A proline set into a strand, where its ring leaves the backbone without an amide hydrogen to donate, is the most distinctive residue of this site on the bleomycin resistance protein from Flavobacteriales. Around it lie greasy strand residues and loops rich in phenylalanine. The binder facing it is a helical miniprotein of 89 residues.

Target sequence: METSFHMSLPCVSVSSTQDFYVNKLGAKLGRHTQTWLDINLFGHQLTFIKAAKFEFSKPSYVFESKVLPTFHFGVIVDSIVWKKIYANLQDSGMKLVTESTFLEGKIGQHKSFFVEDPNGYMLEFKSFKKPTETFKH

Starting binder: SQEEMVEYFLAWFRFMREAVLRQLAREMAEGGLPPPPGSPAFYAALQAALEERDEDSDDPLANLAVALQVVERELRELEEMRRRLRRAR

Predicted starting complex, target first:
């Protein structure tokens, strides 16, 4: 998905959120204060605003016999960037959830992994075998 | 599609809003029976907590009120986007 969008999310800590997105993921830091920060996550604009931690269950669903989080936001990157982010997260000791190849041998074949940020949000990083199939069914 | 994306984020932010509201009710109950969620007394209590909030505050009520503000703003923007997409049909 090439659509650039902006959204705001509550976060538990500006510093922990900044460390995860900038230092561990390699996203670009924008403007920030002690109570909020802007992150450019590979072309997608996010604003995190310091608030309370709140507990919520993370519902899941099944796709190709794999259990995936229902609520997540994803970033589509090329294979080189995908491997670099994967390696950086492993070197940082982060637990990666569900590294899989989906639609193997079909139109739309892609690899993905999930990682949980310090606020409890799930992120998915996708890389498509054929980038021209990014928006196909 | 843009419509599917909007419906997805509407579901997600509604789910988060319910979680925040549950925690707000718990925090208010520490001082007695909380106002009903959505009542004028409920929002008056939130507004008071926000007005007293310091930038470095660890006040759970004020910080949950900020979380609710963020989530509700995003829901309003998503609902407006859904209206625009439906009009464009």
């Amino acid at each position: 998905m090439e659509t650039s969008f902006h959204m705001s999310l509550p976060c538990v800590s500006v510093s922990s959120t900044q460390d995860f997105y900038v230092n561990k993921l390699g996203a670009k830091l924008g403007r920030h204060t002690q109570t909020w920060l802007d992150i450019n996550l590979f072309g997608h604009q996010l604003t995190f605003i310091k608030a309370a931690k709140f507990e919520f269950s993370k519902p899941s669903y099944v796709f190709e016999s794999k259990v995936l989080p229902t609520f997540h936001f994803g970033v589509i990157v090329d294979s080189i960037v995908w491997k670099k982010i994967y390696a950086n997260l492993q070197d940082s000791g982060m637990k990666l959830v569900t590294e899989s190849t989906f639609l193997e041998g079909k139109i739309g074949q892609h690899k993905s992994f999930f990682v949980e940020d310090p606020n409890g949000y799930m992120l998915e990083f996708k890389s498509f075998k054929k980038p021209t199939e990014t928006f196909k069914h | 599609s843009q419509e599917e994306m909007v419906e997805y984020f509407l579901a997600w932010f509604r789910f988060m809003r319910e979680a925040v509201l549950r925690q707000l009710a718990r925090e208010m109950a520490e001082g007695g029976l909380p106002p009903p969620p959505g009542s004028p007394a409920f929002y008056a209590a939130l507004q008071a907590a926000l007005e007293e909030r310091d930038e470095d505050s660890d006040d759970p009520l004020a910080n949950l009120a900020v979380a609710l503000q963020v989530v509700e703003r995003e829901l309003r923007e998503l609902e407006e986007m859904r209206r625009r997409l439906r009009r464009a049909r």

The binder's first helix lays aromatic side chains against the target's M7, L9, F56 and F71, while its third helix crosses the proline, P10. Mutations always refer to the binder. All structures and binding effects here come from computer prediction, so they are plausible guesses and not measurements.

## Design 1: Positions 15, 55 and 71

F15→L + E55→P + V71→P is predicted to diminish binding sharply. In the starting design, binder F15 rests on the target's F56, S57, P59 and F71, binder E55 on target T35, and binder V71 on target P10. The variant has no reliable placement. Proline inside the third helix is a natural suspect, since it breaks helical hydrogen bonding, but the three mutations cannot be separated.

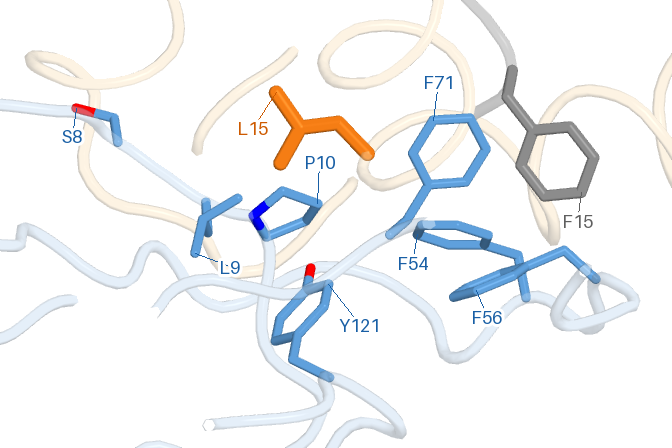
F15→L laid onto the earlier pose near target F54, F56 and F71, with the old side chain gray, the new one orange and target residues blue. The close-ups each come from a single predicted structure, whose polar contacts are dashed; the text goes by what most predictions agree on, which may be fewer bonds.

## Design 2: Positions 9, 53 and 74

With F9→V + R53→P + E74→D, predicted binding is greatly reduced, and no convincing complex forms. Binder F9 normally covers the target's F5 and M7, while R53 only grazes target K50. Binder E74 lies against target M7 and S8 and hydrogen-bonds to the S8 backbone. Valine and aspartate are both shorter than what they replace and may fall short of this strand.

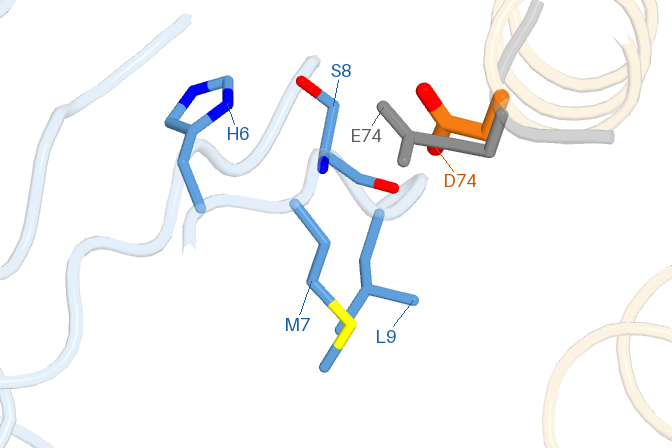
E74→D laid onto the earlier pose beside target H6, M7, S8 and L9.

## Design 3: Positions 53, 67 and 74

R53→H + A67→G + E74→P is predicted to bind far more weakly. No dependable pose emerges, but glycine removes the methyl group that binder A67 sets against target P10, and proline lacks the side chain that reaches the target's S8 backbone. Both could also destabilize the third helix.

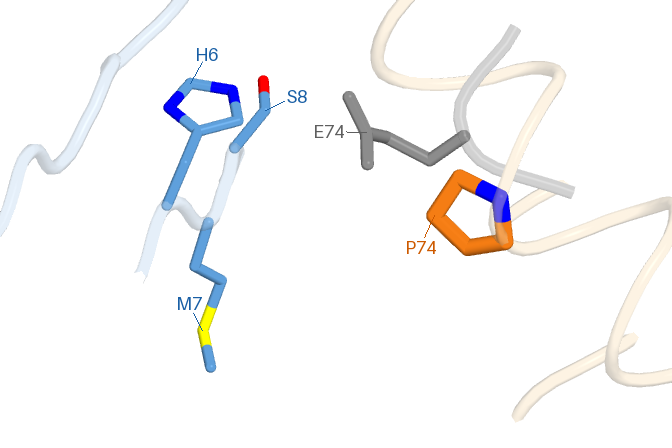
E74→P beside target H6, M7 and S8.

## Design 4: Position 19

A19→F on its own reduces predicted binding. The binder's alanine sits against target F56, and with phenylalanine there the arrangement of the two proteins becomes uncertain. A ring next to a ring sounds attractive, but this spot probably lacks room for one.

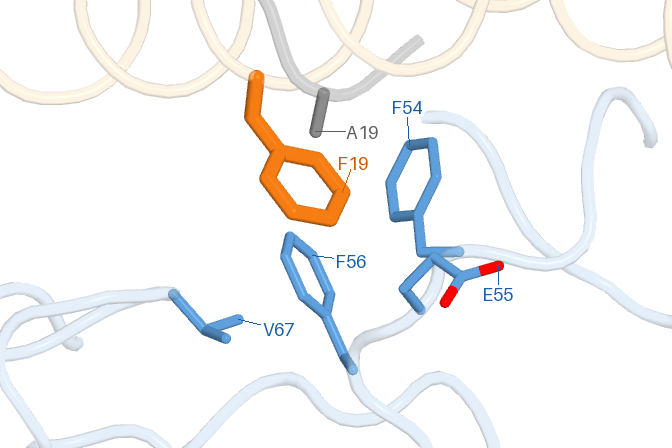
A19→F near target F54, E55, F56 and V67.

## Design 5: Position 63

N63→G is predicted to boost binding, and this becomes the best design so far. Binder N63 touches the target's A51 and A52 and makes a backbone-to-backbone hydrogen bond with A52. Glycine gives up the packing but keeps the bond. The backbone therefore seems to be what counts, and losing the side chain may let it settle more comfortably against the target loop.

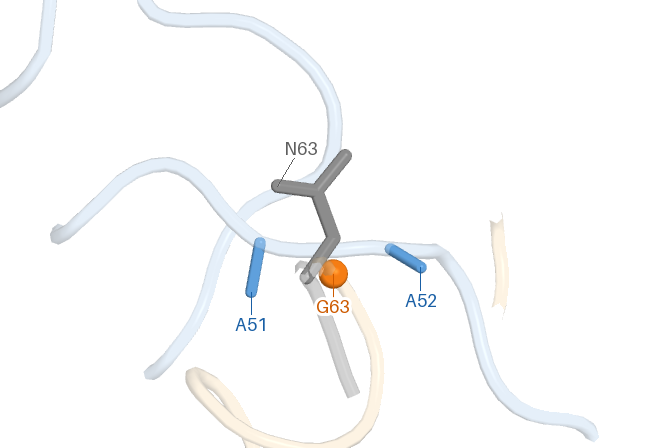
N63→G next to target A51 and A52.

## Design 6: Positions 12, 16 and 70

Predicted binding falls steeply with W12→M + M16→L + V70→L. Binder M12 keeps the target's F71 and F73 and adds M7, while L16 trades target F54 for P10, F56 and F71. Binder L70 holds target S8, L9 and I49 but loses P10.

Elsewhere, binder E74 gains a hydrogen bond to target S8, but binder Y8 loses its bond to the target's T70 backbone, and binder A11 and F15 lose target F71 and S57, respectively. The new shapes may shift how the helices sit.

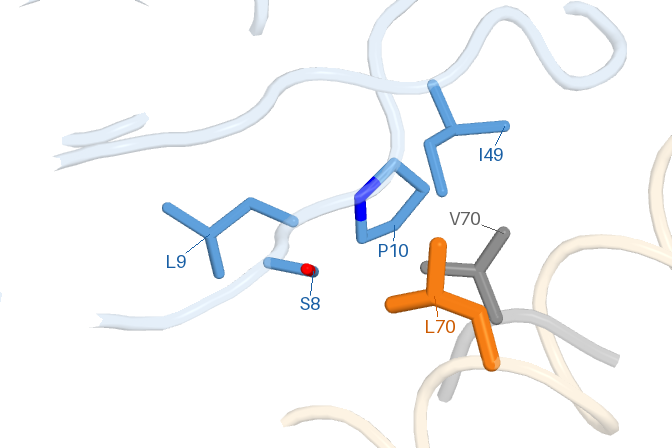
V70→L among target S8, L9, P10 and I49.

## Design 7: Positions 12 and 55

W12→F + E55→P improves predicted binding, and both mutations are carried forward. Tryptophan touches the target's F71 and F73, whereas phenylalanine touches L9, F71 and Y121. Binder M16 also gains target P10 and Y121. The smaller ring may let the first helix nestle into this hydrophobic patch. Loop position 55 makes no lasting contact before or after, though proline could help by stiffening the loop.

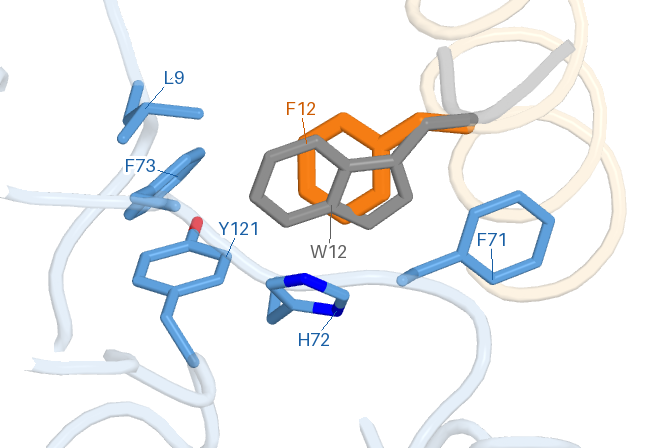
W12→F among target L9, F71, H72, F73 and Y121.

## Design 8: Positions 67, 70 and 74

A67→M + V70→M + E74→F is predicted to bind much more weakly, with no trustworthy pose. In the best design so far, binder A67 touches target P10 and F54, V70 fits against target S8, L9, P10 and I49, and E74 bonds to the S8 backbone. Enlarging all three probably crowds this face of the helix, and phenylalanine cannot supply that hydrogen bond.

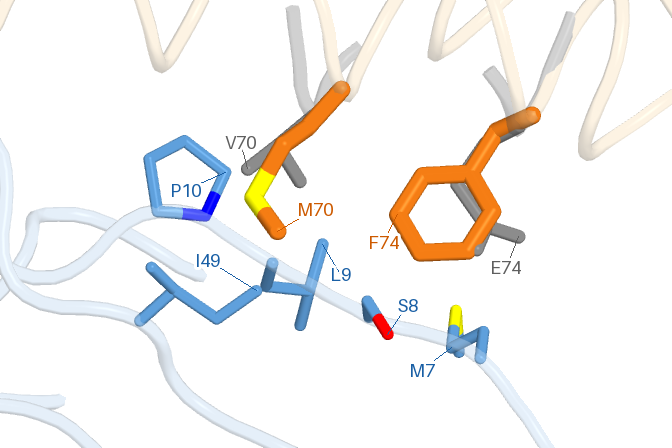
V70→M and E74→F laid onto the earlier pose along target M7, S8, L9, P10 and I49.

## Design 9: Positions 1, 13 and 74

S1→G + F13→Y + E74→Q is predicted to bind more tightly and becomes the best design so far. Binder Y13 keeps phenylalanine's contacts with target M7 and L9 and adds a hydrogen bond to the S8 backbone. Binder Q74 preserves glutamate's contacts, including its own bond to that backbone, and also reaches target F5.

Binder F12 picks up target M7, and M16 picks up target L9, while position 1 stays clear of the interface. Satisfying the strand's polar backbone without sacrificing packing is a plausible explanation, though no single mutation can be credited.

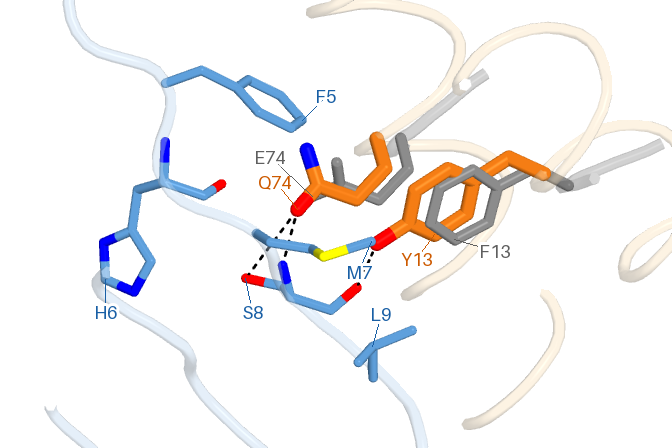
E74→Q and F13→Y beside target F5, H6, M7, S8 and L9.

## Design 10: Positions 8, 15 and 35

Predicted binding is improved by Y8→F + P35→A + F15→N, and all three are kept. Binder Y8 hydrogen-bonds to the backbone of target T70 and H72, whereas F8 simply packs against H72. Binder N15 gives up phenylalanine's contacts with target F56 and P59, retains S57 and F71, and bonds to the S57 backbone. Position 35 has no stable contact either way.

Binder F12 also gains target H72 and loses Y121, and A11 loses target F71. A small polar residue may suit the exposed loop backbone near position 15, but these mixed trades do not reveal the source of the gain.

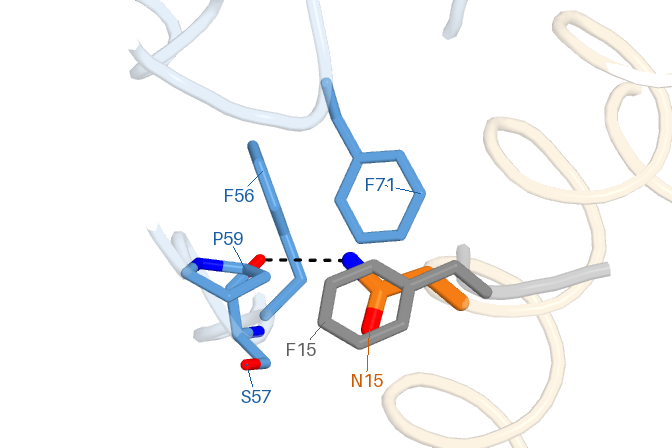
F15→N near target F56, S57, P59 and F71.

## Design 11: Position 71

V71→I leaves predicted binding essentially unchanged, so valine stays. Both side chains rest on target P10. There appears to be space for an extra carbon, but little for it to do.

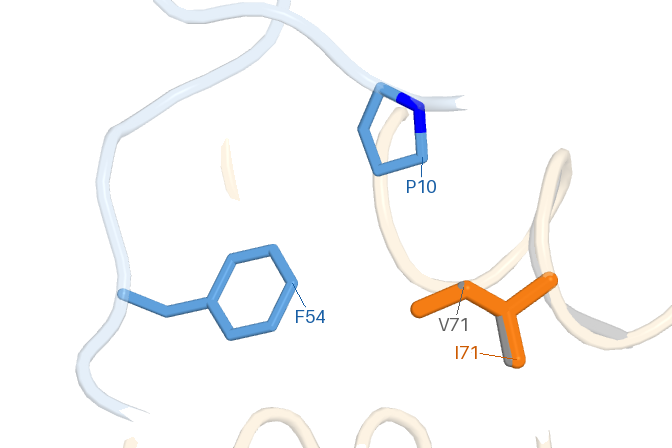
V71→I near target P10 and F54.

## Design 12: Positions 62, 81 and 87

With A62→G + M81→L + R87→A, predicted binding is about the same, and the mutations are not kept. Binder positions 62 and 87 do not consistently meet the target. Binder M81 lies on target F5, while leucine only brushes target T3, which suggests that this outlying contact is dispensable.

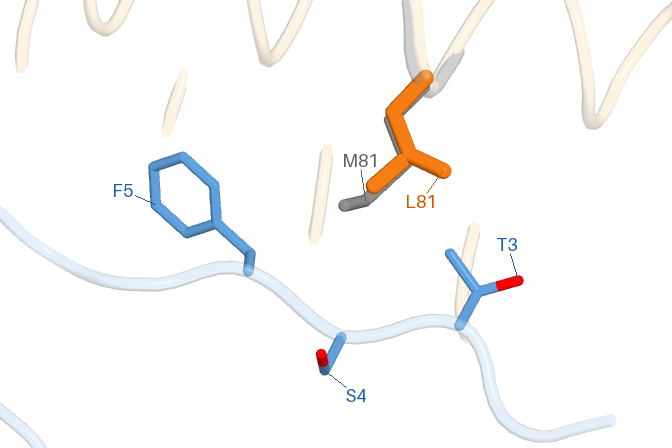
M81→L near target T3, S4 and F5.

## Design 13: Positions 7 and 31

E7→R + G31→H makes no clear difference to predicted binding and is set aside. Neither position engages the target before or after, which probably explains why even a charge reversal passes unnoticed. Binder Q23 gains a hydrogen bond to the target's K53 backbone, while A19 loses touch with target F54.

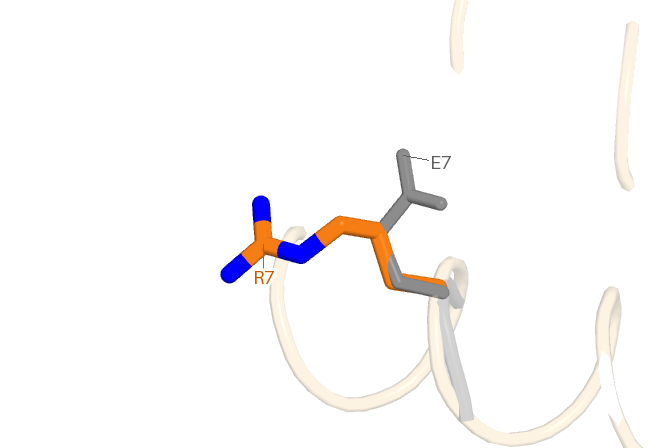
E7→R, with no target residue close enough to be drawn.

## Design 14: Positions 15, 23 and 67

N15→E + Q23→P + A67→F is predicted to diminish binding severely, and the binder finds no well-defined position. Glutamate lacks the amide with which binder N15 can donate a hydrogen bond to the target's S57 backbone. Proline threatens the first helix where Q23 meets target F54. Phenylalanine brings a large ring to where A67 fits against target P10 and F54. Any of these could be responsible.

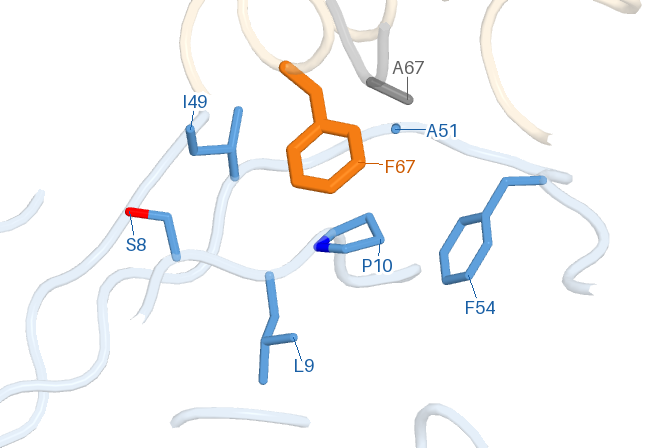
A67→F near target L9, P10, I49, A51 and F54.

## Design 15: Positions 23, 71 and 81

Predicted binding is much reduced by Q23→I + V71→A + M81→I. The original binder residues touch the target's F54, P10 and F5, respectively, and the variant cannot be placed with confidence. Alanine may leave P10 poorly covered, and branched isoleucine may fit badly where longer, flexible side chains sat.

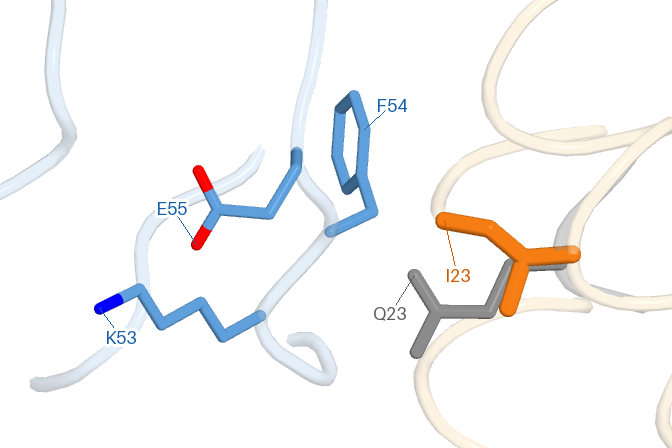
Q23→I laid onto the earlier pose beside target K53, F54 and E55.

## Design 16: Positions 2, 5 and 70

Q2→T + M5→L + V70→W is predicted to bind far more weakly. Binder positions 2 and 5 have little to do with the target, apart from M5 grazing target M1. Like leucine earlier, tryptophan at 70 keeps target S8, L9 and I49 but loses P10.

Binder G63 also loses its backbone bond to target A52, V66 loses target A51, and F12 loses target H72. New contacts from binder F8 to target F71 and binder L64 to target F54 do not compensate. The bulky ring probably pushes the third helix out of place.

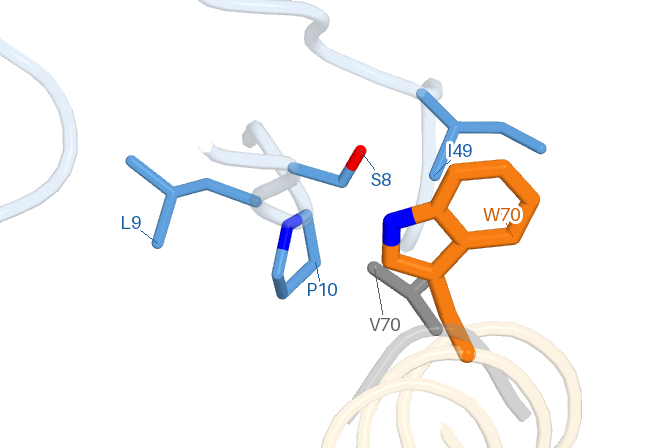
V70→W against target S8, L9, P10 and I49.

## Design 17: Positions 1 and 13

G1→V + Y13→R brings a large drop in predicted binding, with no credible pose. Since binder position 1 makes no regular contact, Y13 is the likelier cause. Arginine can form hydrogen bonds, but it puts a charge where an aromatic ring covered the target's greasy M7 and L9.

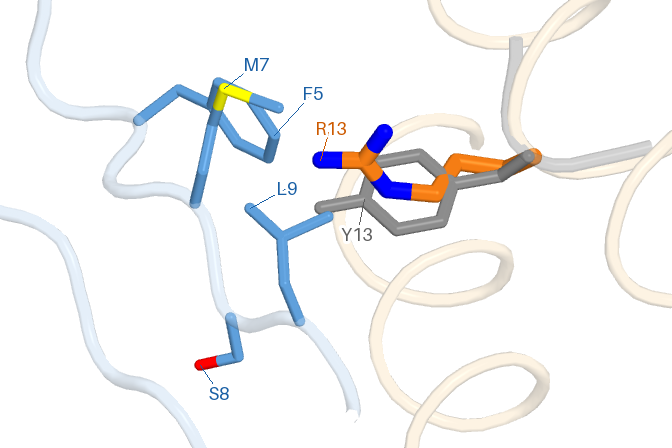
Y13→R laid onto the earlier pose near target F5, M7, S8 and L9.

## Design 18: Positions 1, 12 and 13

G1→A + F12→L + Y13→W is predicted to weaken binding greatly, again leaving the pose unresolved. Binder F12 spans the target's M7, L9, F71, H72 and F73, a pocket that leucine may fill poorly. Tryptophan at 13 is bulkier than tyrosine and lacks the hydroxyl suited to the target's S8 backbone. Staying hydrophobic seems not to be enough for this pair.

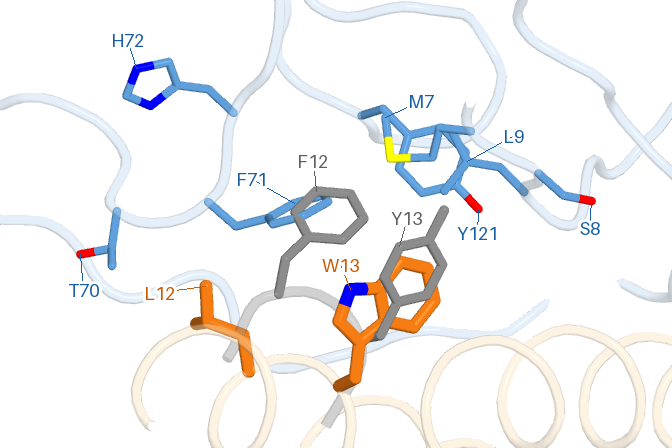
F12→L and Y13→W among target M7, S8, L9, F71, H72 and Y121.

## Design 19: Position 26

After R26→E, predicted binding is effectively unchanged, and arginine is retained. Neither residue makes sustained contact with the target. Binder Q23 gains a hydrogen bond to the target's E55 backbone and A19 loses target F54, with no evident net effect.

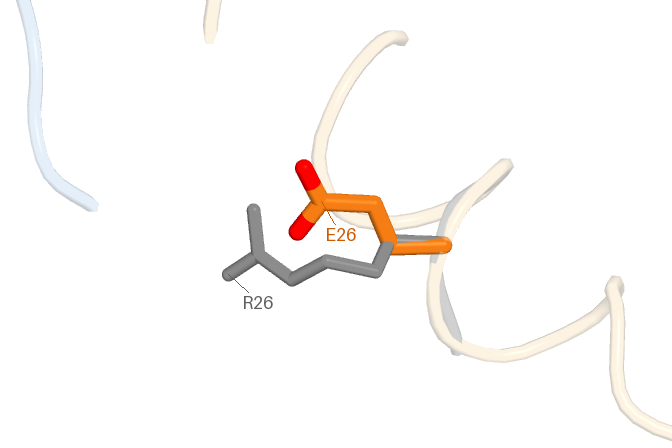
R26→E, with no target residue near enough to be shown.

## What the predictions favor

The best design overall is design 10, which carries S1→G + Y8→F + W12→F + F13→Y + F15→N + P35→A + E55→P + N63→G + E74→Q. It is predicted to bind much more tightly than the starting design, with a confidently modelled interface.

Final binder: GQEEMVEFFLAFYRNMREAVLRQLAREMAEGGLPAPPGSPAFYAALQAALEERDPDSDDPLAGLAVALQVVERQLRELEEMRRRLRRAR

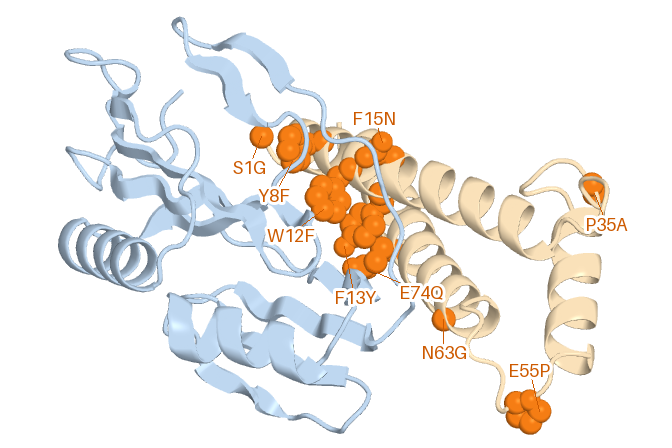
The final complex, with the target pale blue, the binder pale orange and the side chains that differ from the start as orange spheres.

On the binder's first helix, the predictions favor phenylalanines at 9 and 12 over the hydrophobic patch around the target's M7 and F73, with another at 8 against target H72. Binder M16, A19, V20 and Q23 meet target F54, and position 19 does better small.

They also favor neutral groups that meet the target's backbone: binder Y13 and Q74 at target S8, binder N15 at target S57, and the backbone of binder G63 at target A52. Of these, only the glycine was tested alone.

Around target P10, the preference is for compact side chains on the third helix: alanine at 67, valine at 70, and valine or isoleucine at 71. The things to avoid, mostly inferred from combined mutations, are bulk at 19, 67 and 70, proline within the contacting helices, a shortened side chain at 74, and a charge or oversized ring at 13. Changing surface charge away from the interface offers no predicted gain.